# Side-chain swaps in a nanobody designed against a Methanoculleus mechanosensitive ion channel

Target, a mechanosensitive ion channel from Methanoculleus (possibly one domain of it): MVTLPNSKVSSSVIVNYALPDVKLKIKIPISAAYGSDIKRVKEILIEIGCEAAARSKYVLSDPAPSAYFLEFGASSLDFMLIIWARAFNLAWDVQDYVNTRVYERFAEEGIEIPFPQMDVHMRE

Starting nanobody, numbered sequentially along the chain: QVQLQESGGGLVQPGGSLRLSCAASGDVSRIHIMGWYRQSPGKQRELVATINNRGRTVHVYSVKGRFTISRENAKNAWYLQMNSLKPEDTGVYYCHAIVGYTGTSWGQGTQVTVSS

Backbone model:
């Protein structure tokens, strides 16, 4: 039996607490029904991006939000809202806010989105 | 191409008021959202307020109730009325336009200094 000595490895990691700010691009997909006003949808998405920046210290104001109409989907017009955030693992909170505001604003403007399909299963 | 020019900055005592103006020229029909941003000394540029083509506004919490963004369509002009100014409002204020949904245009900035 060969016994190797335990090497005492002391990994002294100098942590720089002044880490550079990293801008995280958050891509939020949004769908609207065919027949929707594409320009109006993009306006609403940009407005919601600005709201997110005004209400959350984690969402950057610069760069500004942008909205793209990406494609004609099988059953929807598919858009992308791009907003920027600090390098956190909090993108879900921002996406939740944006999706909620999209739902509210689309209702106000008469823009339809598909309701999510949900499978309901009785757990035993 | 959209060009933006700010005016109305200056030195004011705490509790005072200023009205910033932003004049837009060029392809102004492509402007969808106008905003005011500010950059305090040593900080990143940050949003202050926005207004869309239908008059809907958003203000950050630190200025809500004190600042009001507005627009004058006939003049292609946007305004930021700043009341109850505080030293922390000191900075360079920029007019900003979201153009064509993916582009932006910035003004040169106007200095606002709040001090006794």
């Amino acid at each position: 039996m060969v016994t190797l000595p335990n090497s005492k490895v002391s990994s002294s990691v100098i942590v720089n607490y002044a880490l550079p700010d990293v801008k995280l691009k958050i891509k939020i997909p949004i769908s609207a029904a065919y027949g929707s006003d594409i320009k109006r949808v993009k306006e609403i998405l940009i407005e919601i991006g600005c709201e997110a920046a005004a209400r959350s210290k984690y969402v950057l104001s610069d760069p500004a939000p942008s909205a793209y109409f990406l494609e004609f989907g099988a059953s929807s017009l598919d858009f992308m809202l791009i907003i920027w955030a600090r390098a956190f693992n909090l993108a879900w909170d921002v996406q939740d806010y944006v999706n909620t505001r999209v739902y509210e604003r689309f209702a106000e403007e008469g823009i339809e989105i598909p309701f999510p399909q949900m499978d309901v299963h009785m757990r035993e | 191409q959209v060009q933006l020019q700010e005016s109305g900055g200056g030195l004011v005592q705490p509790g005072g008021s200023l009205r910033l103006s932003c004049a837009a020229s060029g392809d102004v029909s492509r402007i969808h959202i106008m905003g005011w941003y500010r950059q305090s000394p040593g900080k990143q540029r940050e949003l202050v307020a926005t207004i869309n083509n239908r008059g809907r506004t958003v203000h950050v919490y630190s200025v809500k109730g004190r600042f009001t963004i507005s627009r004058e369509n006939a003049k292609n002009a946007w305004y930021l009325q700043m009341n109850s100014l505080k030293p922390e409002d000191t900075g360079v204020y920029y007019c900003h336009a979201i153009v064509g949904y993916t582009g932006t245009s910035w003004g040169q900035g106007t200095q606002v200094t709040v001090s006794s």

All structures and outcomes here come from computational prediction, and no affinity has been measured.

## Trial 1: T50→I, H59→M, Y101→Q and T102→Y

Making these four swaps in the starting nanobody, the initial reference, sharply decreases predicted affinity. In the reference, T50 in CDR2 rests against the target's C50, while H59 has no lasting contact. In CDR3, T102 meets target Y68, and Y101 lies against target K39, K42 and I46 while hydrogen bonding to A67, backbone to backbone. Glutamine lacks the broad ring that covers these side chains, but the variant has no reliable modelled pose, so the cause remains open.

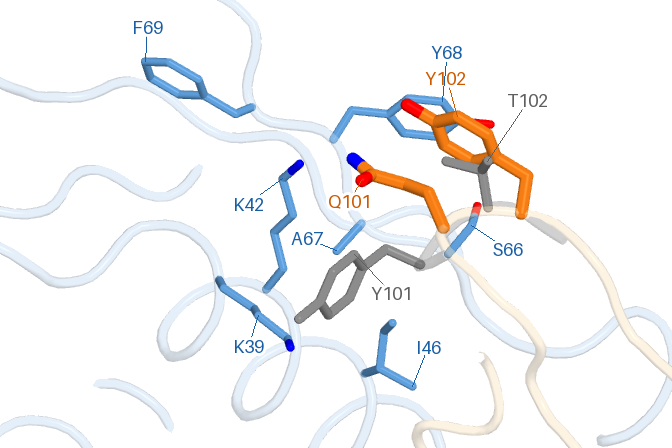
Y101→Q and T102→Y near target K42, I46 and Y68, with old side chains in gray, new ones in orange and target residues in blue. The close-ups each come from a single predicted structure, whose polar contacts are dashed; a bond that most other predictions lack is treated as absent in the text.

## Trial 2: R56→L, V58→S, I98→L and Y101→S

This combination is predicted to be very harmful. The nanobody's R56 originally forms a salt bridge with target E108, V58 touches target E51, and I98 contacts target I46. Leucine cannot keep the salt bridge, and the two serines remove nonpolar surface. These losses may add up, although no convincing complex emerges to confirm it.

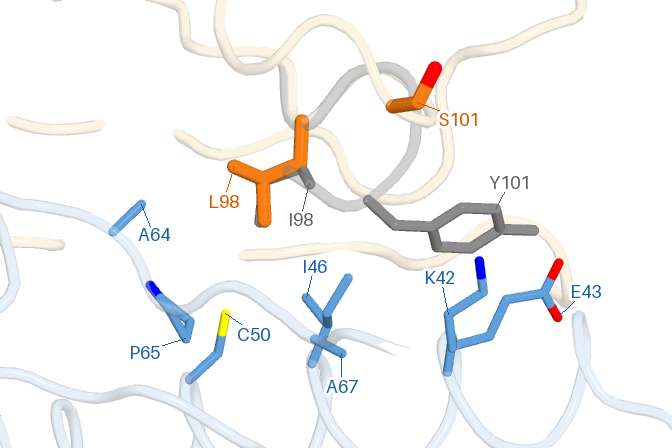
Y101→S and I98→L, overlaid on the reference pose near target K42, I46 and P65.

## Trial 3: N52→S

With this single CDR2 swap, predicted affinity increases greatly. Serine sits against the target's helical E47 and hydrogen bonds to it, just as asparagine does, and the nanobody's framework L47 gains side-chain packing with target S61. A shorter donor may let the surfaces settle together more comfortably, though the contacts hardly explain so large a gain. This variant becomes the reference.

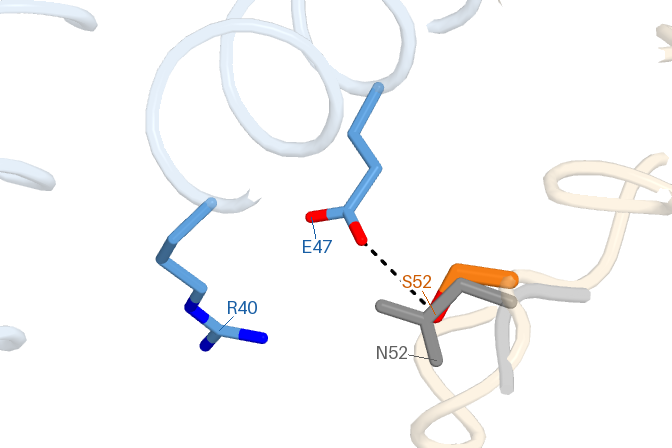
N52→S beside target R40 and E47.

## Trial 4: T50→I, R54→Y, R56→T and Y101→L

Predicted affinity decreases steeply with this set. In the reference, CDR2 arginines R54 and R56 lie against the target's R40 and R105, respectively. Removing them should ease repulsion, but it also sacrifices the salt bridge to target E108, while the Y101 ring disappears from CDR3. The variant's placement is too uncertain to separate these effects.

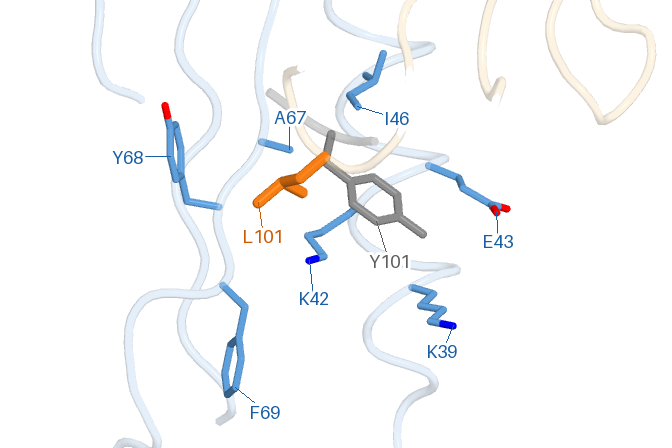
Y101→L, superimposed on the reference pose near target K39, K42 and I46.

## Trial 5: T50→S, R54→V, Y101→K and T102→Y

These swaps are predicted to be strongly harmful, and they leave no dependable pose. Lysine at nanobody position 101 would bring positive charge toward target K39 and K42. Tyrosine at 102 might also crowd the target strand at S66 and Y68, where the smaller threonine fits.

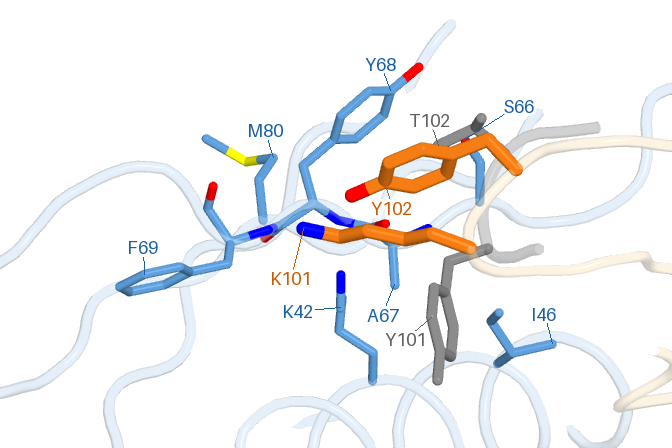
Y101→K and T102→Y, placed on the reference pose near target K42, S66 and Y68.

## Trial 6: H32→R, I98→D, Y101→L and T102→K

Together, these changes produce a large decrease in predicted affinity. In the reference, H32 in CDR1 touches target E43, and I98 covers a nonpolar patch formed by target I46, A64 and P65. Arginine could complement E43, whereas aspartate would be costly to bury in that patch. Neither idea can be checked, since the nanobody finds no clear position.

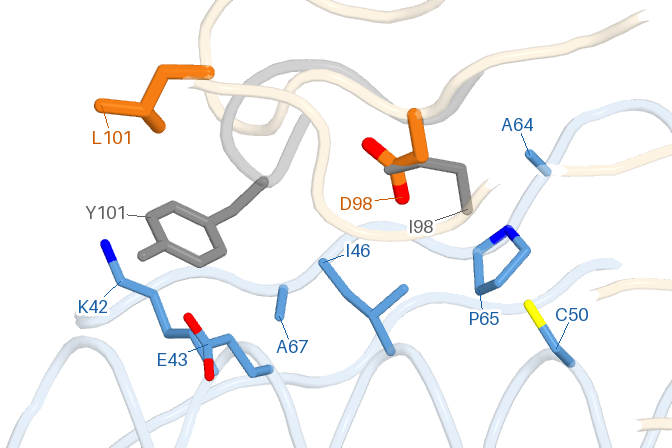
Y101→L and I98→D, overlaid on the reference pose near target I46, A64 and P65.

## Trial 7: I33→F, S52→K, G100→S and T102→N

The four swaps are predicted to be highly harmful. The nanobody's I33 normally nestles against target I46, E47 and C50, with S52 bonded to E47 and G100 grazing I46. Every replacement is larger, so crowding is plausible even though lysine's charge suits E47. No trustworthy pose is available to test this.

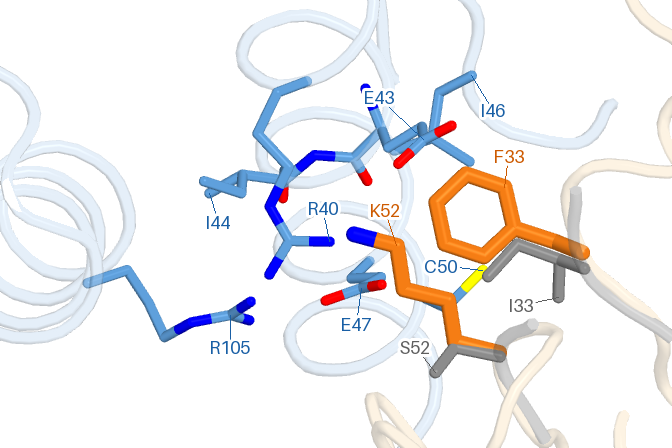
I33→F and S52→K, superimposed on the reference pose near target I46, E47 and C50.

## Trial 8: Y101→H

Histidine in place of this CDR3 tyrosine decreases predicted affinity. It keeps the backbone hydrogen bond to target A67 and the contact with K42, but loses K39 and I46. Its neighbour T102 also lets go of target S66. The backbone bond alone therefore seems insufficient, and the larger ring probably matters for spanning the face of the target helix.

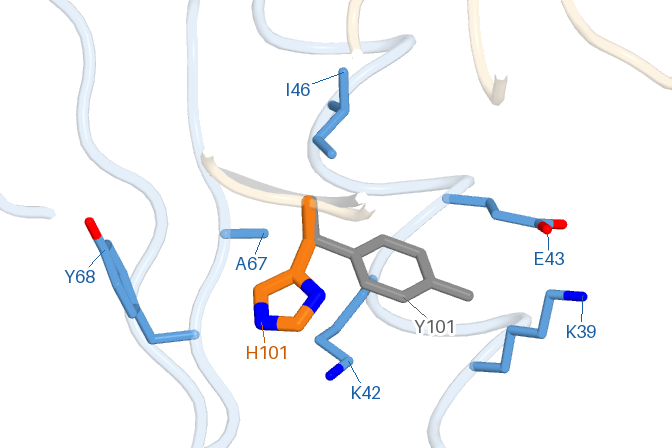
Y101→H among target K39, K42, I46 and A67.

## Trial 9: I98→E

On its own, this CDR3 swap is predicted to be severely harmful, leaving no credible pose. Isoleucine suits the nonpolar surface of target I46, A64 and P65, whereas glutamate would have to shed water there without a compensating charge. That likely penalty also fits the aspartate variant in trial 6.

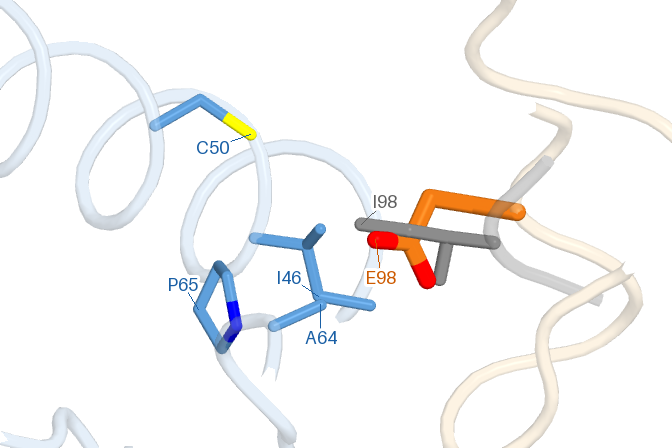
I98→E facing target I46, A64 and P65.

## Trial 10: V58→Y

A large decrease in predicted affinity follows this CDR2 swap. Tyrosine retains valine's contact with target E51 and reaches A54 as well, while nanobody L47 loses its packing with target S61. The contacts do not account well for the drop, but the bulky, rigid ring may sit awkwardly against the helix.

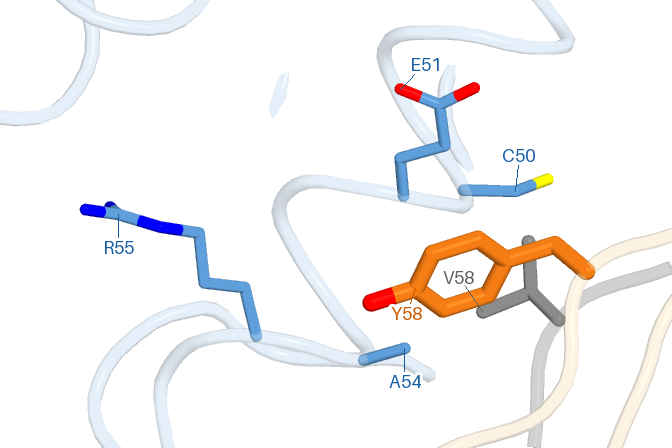
V58→Y beside target C50, E51 and A54.

## Trial 11: R54→G

This CDR2 swap is predicted to be harmless, with affinity essentially unchanged. Arginine lies against the target's R40, whereas glycine makes no persistent contact. Lost packing and relieved repulsion may cancel, or both may be minor. The reference keeps R54.

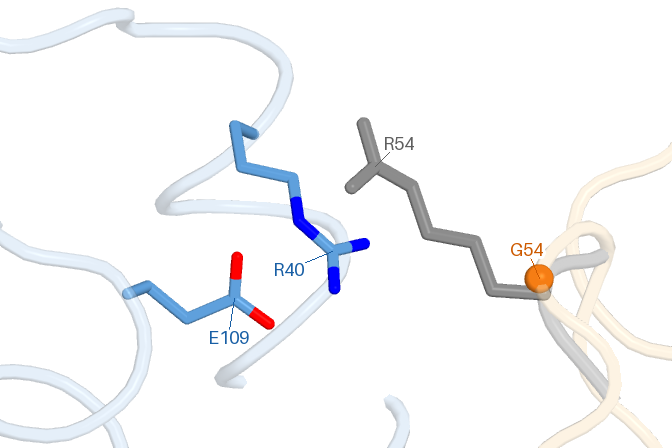
R54→G near target R40 and E109.

## Trial 12: T50→L, N53→R, R54→E and H96→I

Predicted affinity decreases markedly for this variant. The nanobody's new E54 forms a salt bridge with target R40, but also approaches the like-charged E47. L50 still meets target C50, position 53 stays out of contact, and I96 loses histidine's faint touch on target A64. In CDR3, I98 loses target A64 and P65, and T102 loses S66. This loosening may outweigh the salt bridge, though no single swap can be blamed.

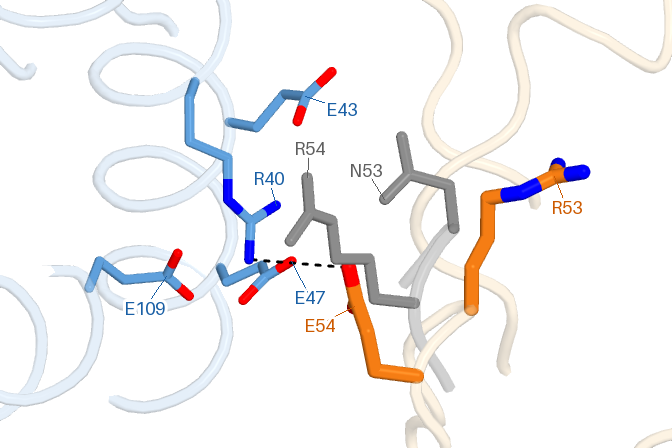
R54→E and N53→R near target R40, E43 and E47.

## Trial 13: T50→L, R56→E, I98→R and Y101→L

This group is predicted to be very harmful. Glutamate at nanobody position 56 could pair with target R101 or R105, but would repel E108, arginine's former partner. Meanwhile, position 98 brings a charge to the nonpolar patch and position 101 loses its ring. With no settled pose, these explanations remain tentative.

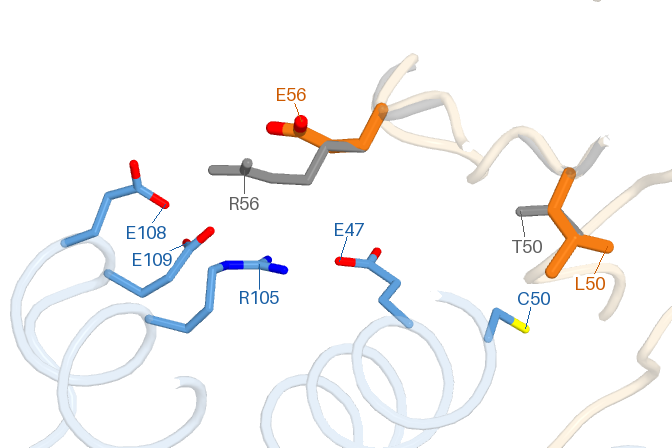
R56→E and T50→L, placed on the reference pose near target C50, R105 and E108.

## Trial 14: I33→V, R54→F, H96→R and Y101→R

These swaps greatly decrease predicted affinity, and the pose is unresolved. Valine offers less surface than the nanobody's I33 to target I46, E47 and C50. The new arginines would place positive charge near target A64 and beside K39 and K42, none of which offers a countercharge.

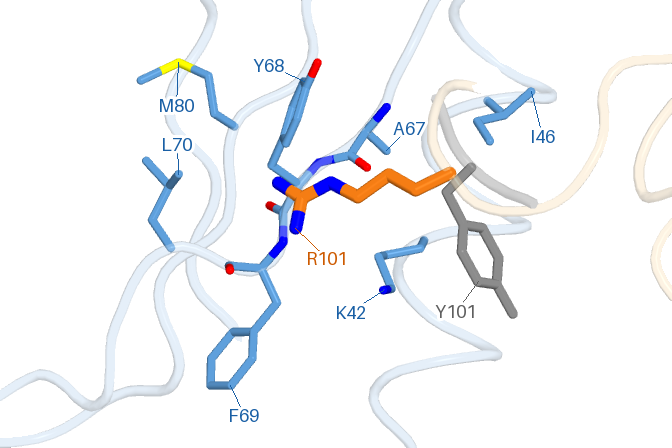
Y101→R, overlaid on the reference pose near target K42, I46 and A67.

## Trial 15: R54→S, R56→N, Y101→E and T104→S

The combined change is predicted to be strongly harmful. Glutamate at nanobody position 101 might attract target K39 and K42, but would cover I46 poorly. Asparagine at 56 gives up the salt bridge to target E108, while T104 has only a glancing contact with target A64 to lose. No well-defined complex shows which change matters most.

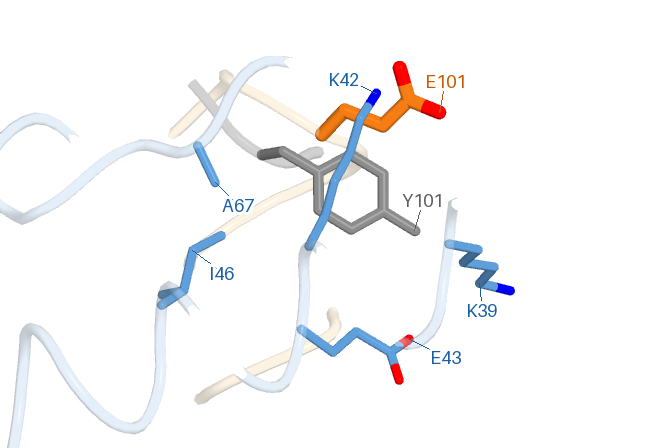
Y101→E among target K39, K42, E43 and I46.

## Trial 16: H32→N, N53→S, V58→L and T104→S

With these four swaps, predicted affinity increases. The nanobody's L58 contacts target C50, E51 and A54, where valine reaches only E51. N32 merely brushes target E43 and I46, replacing histidine's firmer contact with E43, and neither new serine contacts the target steadily. Elsewhere, nanobody R54 gains a salt bridge with target E43, while L47 loses target S61 and Y101 loses I46.

Leucine may fit the helix better than the tyrosine of trial 10, but the gain belongs to the set as a whole. All four swaps are carried forward.

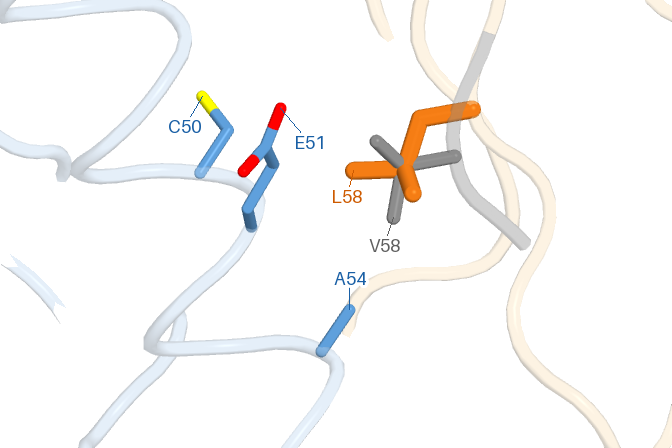
V58→L against target C50, E51 and A54.

## The resulting design

The best design combines H32→N, N52→S, N53→S, V58→L and T104→S. Its predicted affinity is far above that of the starting nanobody, and its interface is modelled with confidence.

Final sequence: QVQLQESGGGLVQPGGSLRLSCAASGDVSRINIMGWYRQSPGKQRELVATISSRGRTLHVYSVKGRFTISRENAKNAWYLQMNSLKPEDTGVYYCHAIVGYTGSSWGQGTQVTVSS

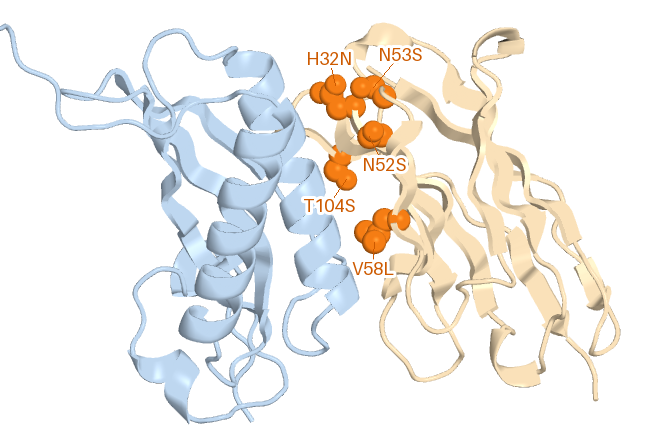
The whole final complex, with the target in pale blue, the nanobody in pale orange and side chains that differ from the start as orange spheres.

## What the target wants from a binder

The predictions favor compact side chains along the target helix from K39 to A54. The clearest preference is for a small hydrogen-bond donor, serine, at nanobody position 52 opposite target E47. The best design covers the neighbouring surface around target I46, C50 and A54 with I33, T50, L58 and the framework's L47 and V60.

In CDR3, the predictions favor a nonpolar side chain at 98, over target A64 and P65, and tyrosine at 101, against target K39 and K42 with its backbone bonded to A67. T102 adjoins target S66 and Y68. Framework contacts complete the modelled interface, although no trial varies them: Y37 hydrogen bonds to the backbone of target S61, Q44 hydrogen bonds to R86, and R45 and W106 engage D62, the former through a salt bridge.

The single swaps argue against glutamate at nanobody position 98, a bulky aromatic at 58 and a smaller ring at 101. Position 54 tolerates losing its side chain, and a salt bridge there does not guarantee a gain. Every variant that replaces Y101 has lower predicted affinity, so the predictions favor keeping that tyrosine while refining the fit of CDR2.